A binder for this site has to cover exposed hydrophobic side chains, pair with the edge of a β-strand and accommodate many charged residues, all with one small fold. The target is a response regulator receiver domain-containing protein from unclassified Candidatus Kentron, and the starting design was a 67-residue minibinder. All structures and binding outcomes here were computed, not measured.

Target sequence: MASLTETETESKKYLFIDDAPEYLRVYRKILRDAGHTMEIIDNIGLGWVWIERHGPFELVLIDLALDRHFSEFGREYKEVREGLESYGHGALFMTGQALGLRLWRRRKKIQQPYCYFTNFSQIWVENCNTGDPEFGGMMFEEAHDLGLVLNKSALWEGNMDQELRNIRQIWEDKEWLL

Starting binder sequence: RRRLYIERLRDDDDDDSDIEATESVLEEYEQNGETWREIQVVYKVTNKDGKVTYYGVIFDENPDSLQ

Backbone model:
């Protein structure tokens, strides 16, 4: 029974969207040592194009504290800005969530699992994307506990490979791509 | 070619944009008997009005497969 005795030893490809790639060096080493590859793109505009052309990646990890804006994300920016205003954060306009919302809205076509990976999880807007809320309308505490909105300090050498696989499994269990 | 992807980021009809790419090798390593390099590419895009925008990409490649 080959399928019962096989382990997951396949190399996986991850994409990080983060404007400070020098701070990702430790994670790059961890993933490389586990046999995986990691690509980093420093903005959501090119990140979207990269996913369209080279995806799907095993998982896309998106930093929230991204301050470069791209005109094609105007709808997503409007929703995030409106949410931030309702939470009392009105003037704050650093968000990678616009990329996540675009991936969410088009998830059946793009087939790209993703999560947020950030030191600024407090700027993630709950229930974003009216009519089809991101992550099914999860509140922050559940999304954080499942790793969908993950603090960077939560990952280290001992848990990173498994945690990324767990996050991918959440997407499968929720059947969000079906 | 990655240059084409950057031109797509220009939503308006900006055929006159100049794109310069600077490639750097951040690290070289061995994996499964093959040599790999971690590459950073910085794209400098200058539009027709002279506005400069930078884009950064980091990826791994196997130079032996580029023949």
């Amino acid at each position: 029974m080959a399928s019962l005795t096989e382990t997951e030893t396949e190399s996986k490809k991850y994409l990080f969207i983060d404007d400070a790639p020098e701070y990702l060096r430790v994670y790059r080493k961890i993933l490389r040592d586990a046999g995986h590859t990691m690509e980093i793109i420093d903005n959501i505009g090119l990140g979207w194009v990269w996913i369209e052309r080279h995806g799907p990646f095993e998982l896309v990890l998106i930093d929230l504290a991204l301050d470069r804006h791209f005109s094609e994300f105007g709808r997503e920016y409007k929703e995030v800005r409106e949410g931030l205003e309702s939470y009392g954060h009105g003037a704050l306009f650093m968000t990678g969530q616009a990329l996540g919302l675009r991936l969410w809205r088009r998830r059946k076509k793009i087939q790209q699992p993703y999560c947020y990976f950030t030191n600024f999880s407090q700027i993630w807007v709950e229930n974003c994307n009216t009519g089809d809320p991101e992550f099914g309308g999860m509140m922050f505490e559940e999304a954080h506990d499942l790793g969908l909105v993950l603090n960077k300090s939560a990952l280290w050498e001992g848990n990173m490979d498994q945690e990324l696989r767990n996050i991918r499994q959440i997407w499968e269990d929720k059947e969000w791509l079906l | 070619r990655r240059r084409l992807y950057i031109e797509r980021l220009r939503d308006d009809d900006d055929d006159d944009s100049d794109i310069e790419a600077t490639e750097s090798v951040l690290e070289e390593y061995e994996q499964n008997g093959e040599t790999w390099r971690e590459i950073q590419v910085v794209y400098k895009v200058t539009n027709k009005d002279g506005k400069v925008t930078y884009y950064g990409v980091i990826f791994d490649e196997n130079p032996d497969s580029l023949q």

Substitutions always refer to the binder, and each round was compared with the best design so far.

## Round 1: Y5S/G56R

Helix residue Y5 lay against the target's V49, W50, R53 and H54, while G56, in the third strand, hydrogen-bonded to target D42. The predicted effect was positive, and both substitutions were kept. S5 still touched W50 and hydrogen-bonded to H54. R56 preserved the backbone bonds and added packing against P21 and D42, perhaps filling space that glycine had left empty.

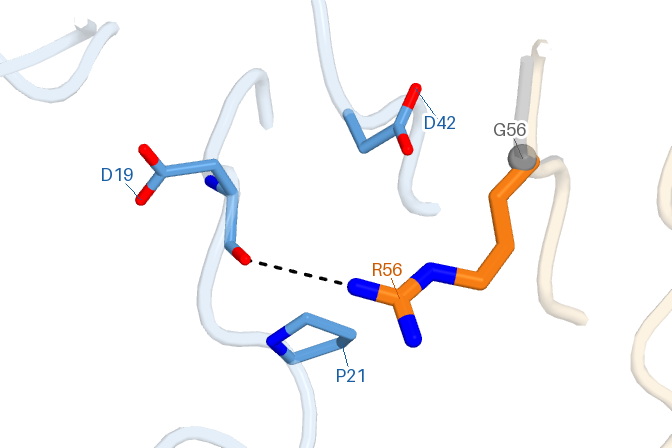
G56R beside target D19, P21 and D42, with the old side chain gray, the new one orange and target residues blue. These views use one predicted model apiece and draw its polar contacts as dashes; only those that persist from model to model count as bonds in the text.

## Round 2: Y29F/F59I

Y29, in the first strand, rested on target R32, and F59, in the third, on target E39. This variant outperformed in silico and was carried forward. Both contacts persisted, so they leave the gain unexplained, although β-branched isoleucine generally suits a strand.

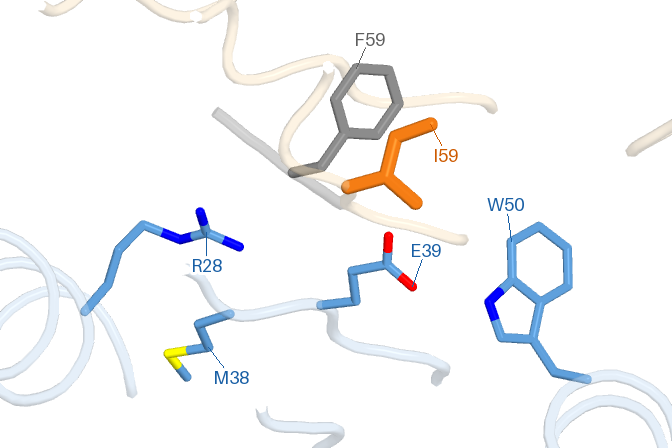
F59I with target R28, M38, E39 and W50.

## Round 3: Q31L/V41I

Q31 touched target G35 and hydrogen-bonded to the backbone of target H36; binder V41 had no lasting contact. The result was expected to be a stronger binder and became the best design so far. L31 gave up the hydrogen bond but stayed on G35, and binder I41 remained off the interface. Leucine may cover the exposed glycine better, though neither substitution was tested alone.

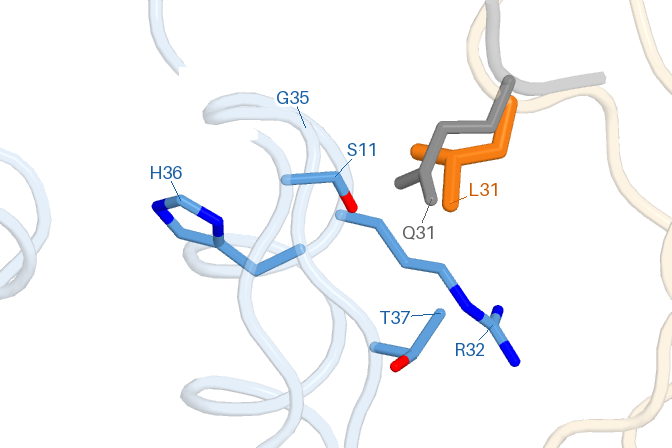
Q31L among target S11, R32, G35, H36 and T37.

## Round 4: E27R/E38Q

On neighboring strands, E27 formed salt bridges with target R25 and R32, and E38 with those two and R28. The predicted effect was strongly negative, and the pair was discarded. No reliable binding pose emerged. Reversing one charge and erasing another probably removed the attraction to this arginine cluster.

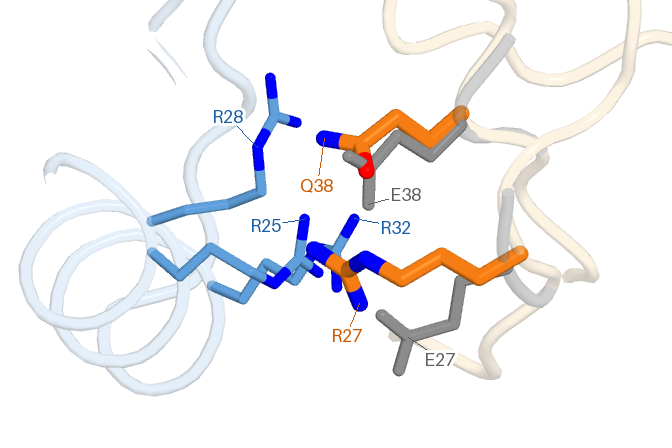
E38Q and E27R, overlaid on the earlier design's pose, with target R25, R28 and R32.

## Round 5: R8K/I58M

Helix residue R8 touched target V49 and paired with E52, close to the like-charged R53. I58 contacted target P21 and I40, bonding to the latter's backbone. Predicted binding was essentially unchanged, and neither substitution was adopted. Lysine kept the packing and salt bridge, and methionine reproduced isoleucine's contacts, suggesting tolerance for similar chemistry.

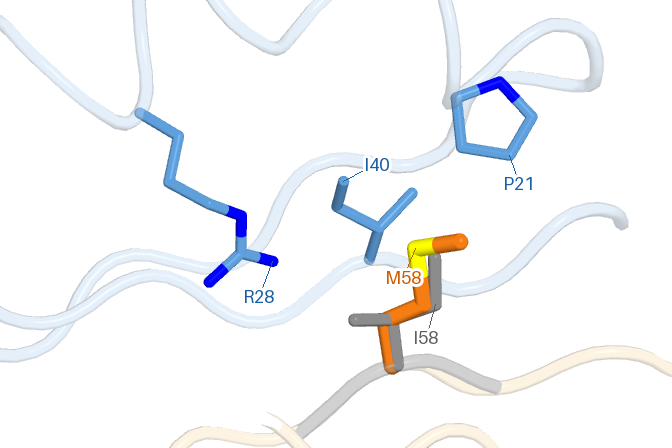
I58M near target P21, R28 and I40.

## Round 6: L9I/E38K

L9 sat against target G45 and L46, while E38 engaged the arginine cluster. The variant underperformed badly in silico and was dropped. Its placement on the target was uncertain. Lysine facing the arginines is the likelier cause, echoing round 4, but a β-branched residue in the helix could also have contributed.

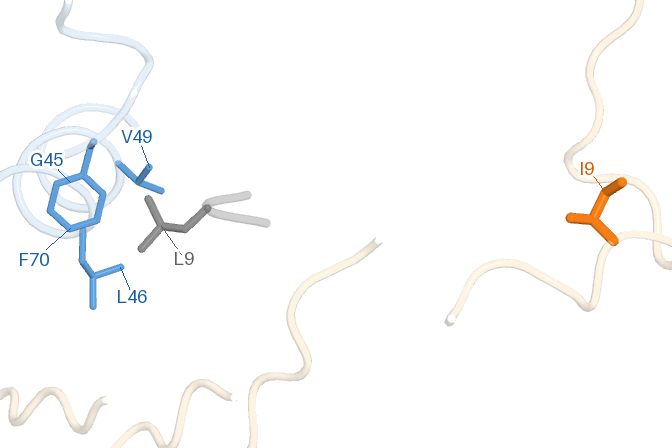
L9I, overlaid on the earlier design's pose, with target G45, L46, V49 and F70.

## Round 7: V57I/I59F

V57 nestled against the target's I41 and W50, and I59 against its E39. This design was expected to be a much weaker binder and was set aside. The new residues kept those partners, but binder I58, between them, lost its packing on target I40. Extra bulk on either side may have displaced the strand.

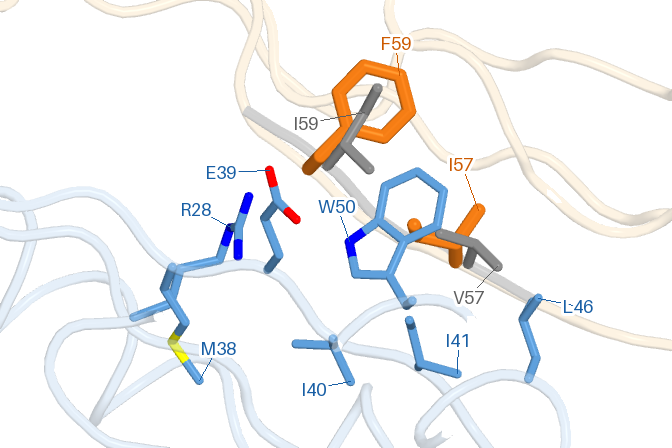
V57I and I59F with target R28, M38, E39, I40, I41, L46 and W50.

## Round 8: F29E/N32H

F29 lay on target R32, and loop residue N32 grazed target S11 and G35. The predicted effect was negative, so the pair was rejected. H32 only brushed target D33. E29 formed salt bridges with target K29 and R32, but binder E27 and E38 lost theirs to R32, and L31 shifted off G35. The added acid apparently competed with existing partners.

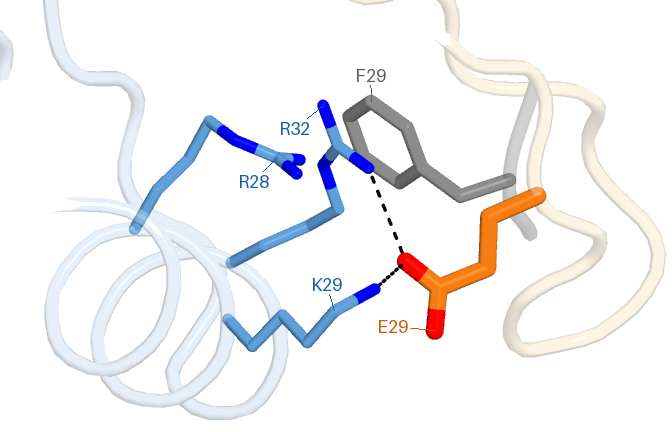
F29E with target R28, K29 and R32, the old binder overlaid on the new pose.

## Round 9: I6V/L9A/Y55F

All three touched target L46; L9 also reached G45, and Y55 reached N43 and F70. The trio outperformed in silico and was retained. Each still contacted L46, A9 let go of G45, and binder S5 regained its hydrogen bond to target H54. Smaller side chains may have let the helix settle, though their individual effects are unknown.

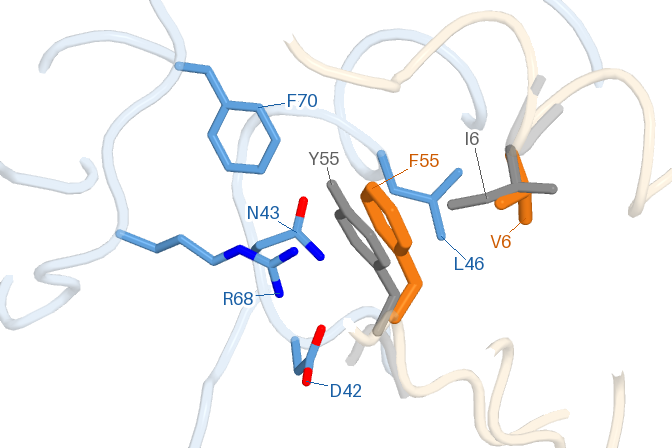
Y55F and I6V beside target D42, N43, L46, R68 and F70.

## Round 10: S5M/D60W

S5 touched target W50 and hydrogen-bonded to H54. D60, in the third strand, paired with target R28, touched T37 and bonded to the M38 backbone. A far weaker binder was predicted, and both substitutions were abandoned. M5 spread across V49, W50, R53 and H54, and W60 across R32, T37 and M38. That packing apparently could not replace the lost polar bonds, which included binder E38's bridge to R32.

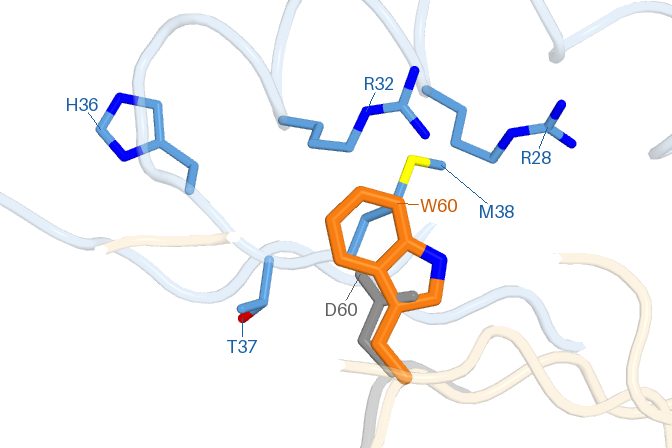
D60W with target R28, R32, H36, T37 and M38.

## Round 11: L31G/D60T

L31 covered target G35, and D60 held target R28, T37 and M38. The variant underperformed in silico and was not kept. G31 made no stable contact, T60 retained only T37, and binder W36 slipped off that same threonine. Losing either leucine's packing or aspartate's polar bonds could account for the decline.

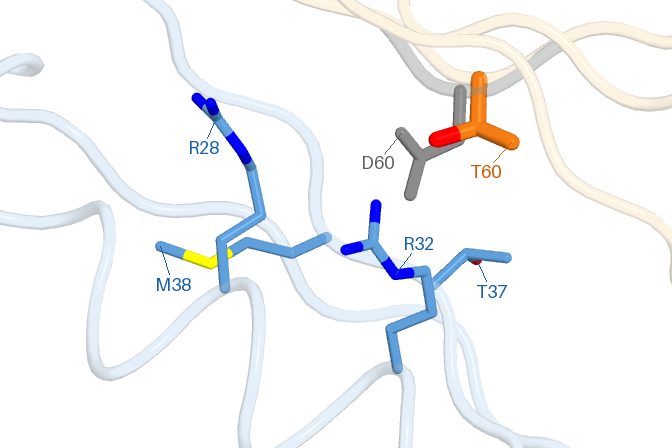
D60T with target R28, R32, T37 and M38.

## Round 12: L31S/V57L

L31 again started on target G35, and V57 on target I41 and W50. The predicted effect was sharply negative, leaving the best design so far in place. S31 lost contact, while L57 kept valine's partners. Together with round 7, this suggests little spare room at position 57, although both enlargements came with another substitution.

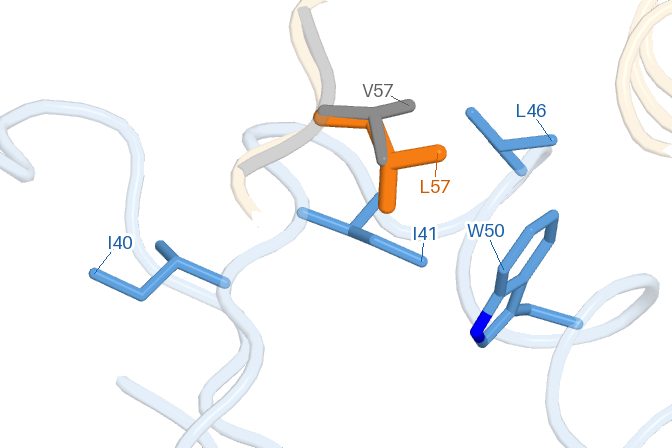
V57L among target I40, I41, L46 and W50.

## Round 13: R2F/L4D/R8A

Near the N-terminus, R2 leaned on target W50, L4 bonded through its backbone to R53, and R8 touched V49 and R53. The new design was expected to bind more strongly and was adopted. F2 contacted both W50 and H54, D4 barely reached R53, and A8 stayed on V49, while binder S5 lost its W50 and H54 contacts. Aromatic packing and less repulsion near R53 are plausible explanations.

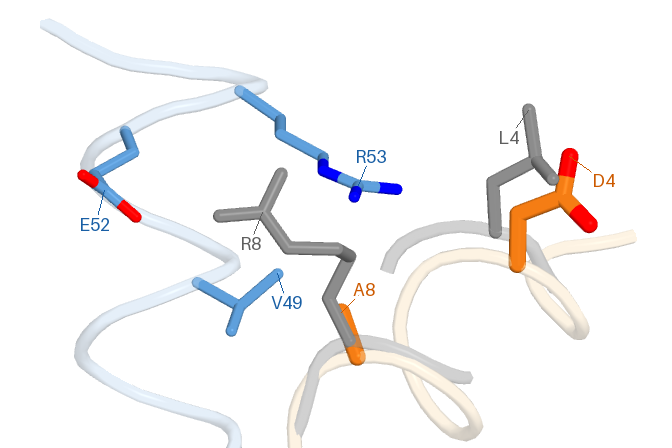
R8A and L4D near target V49, E52 and R53.

## Round 14: R1N/R10L/E20V

None of these residues, two in loops and E20 in the first strand, touched the target consistently. The combination underperformed in silico and was discarded. The replacements made no lasting contact either, but binder D11 lost its hydrogen bond to the backbone of target S71, hinting at an indirect effect.

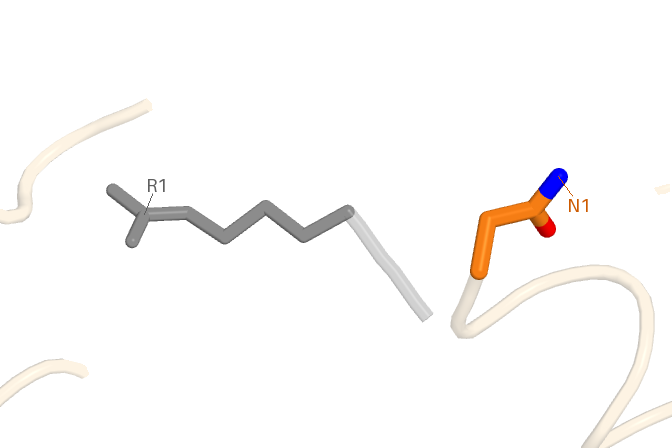
R1N, with the old binder overlaid on the new pose and no target residue close enough to draw.

## Round 15: R10L/R37Q

Binder R10 and second-strand R37 both lacked steady target contacts. The predicted effect was neutral, and the pair was not carried forward. The new residues also stayed clear, though binder F55 lost contact with target R68. R10L alone therefore seems unlikely to explain round 14.

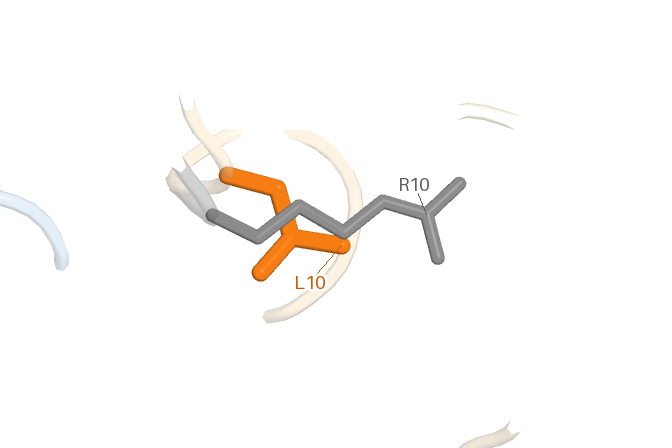
R10L, with no target residue close enough to draw.

## Round 16: D11P/D12P

In the loop after the helix, D11 touched target F70 and S71 and hydrogen-bonded to the latter's side chain and backbone; D12 had no regular partner. The variant was predicted to bind much more weakly and was dropped. Neither proline engaged the target, and binder A9 came off L46. Consecutive prolines probably reshaped the loop as well as removing its hydrogen bonds.

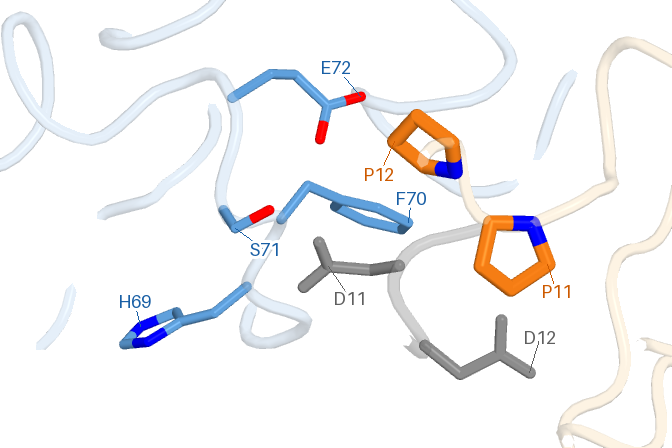
D11P and D12P beside target H69, F70, S71 and E72.

## Round 17: F29L/L31N/R56Q

F29 contacted target R32, and L31 target G35. R56 touched target P21 and D42 and by now formed a salt bridge with E22. The predicted effect was negative, and the set was rejected. L29 stayed on R32, N31 moved to D33, and Q56 kept D42 but lost P21 and E22. Binder E27 and E38 also lost their bridges to R32, so the cost was probably spread over several sites.

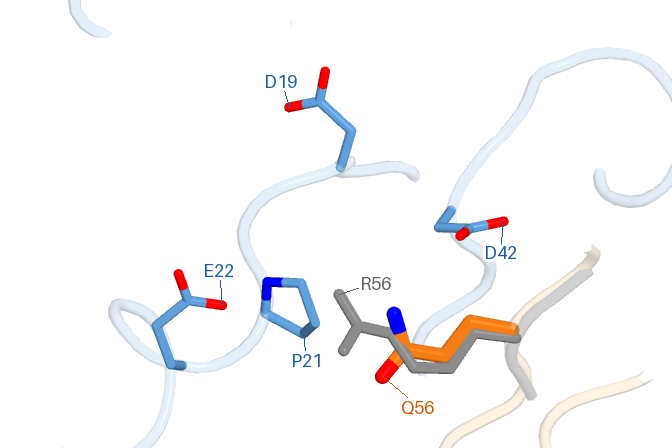
R56Q with target D19, P21, E22 and D42.

## What the predictions favor

The best design overall came from round 13 and included the substitutions from rounds 1, 2, 3 and 9. It had a confidently modelled interface and was expected to be a much stronger binder than the starting design.

Final binder sequence: RFRDSVEAARDDDDDDSDIEATESVLEEFELNGETWREIQIVYKVTNKDGKVTYFRVIIDENPDSLQ

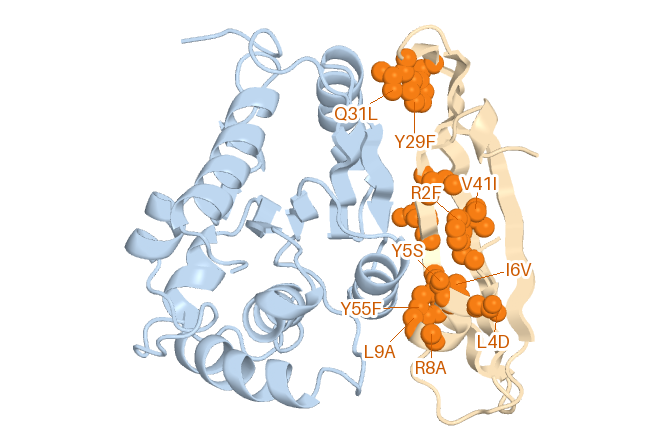
The final complex, with the target pale blue, the binder pale orange and side chains that differ from the start as orange spheres.

The predictions favor a central strand whose positions 56 and 58 pair with the backbone of target D42 and I40. Along it, they favor arginine at 56 for target P21 and E22, valine at 57, isoleucine or methionine at 58, and isoleucine at 59. Acids at binder 27, 38 and 60 complement target R25, R28 and R32, with phenylalanine at 29 against R32 and leucine at 31 over G35.

On the hydrophobic patch around target L46, V49 and W50, the preferred designs placed small residues at 5, 6, 8 and 9, flanked by phenylalanines at 2 and 55. Aspartate at 11 tied the following loop to target S71.

Since substitutions came in groups, these preferences are inferences. The predictions argue against neutralizing or reversing the acids facing the arginines, adding another acid at 29, enlarging 57, and placing prolines at 11 and 12.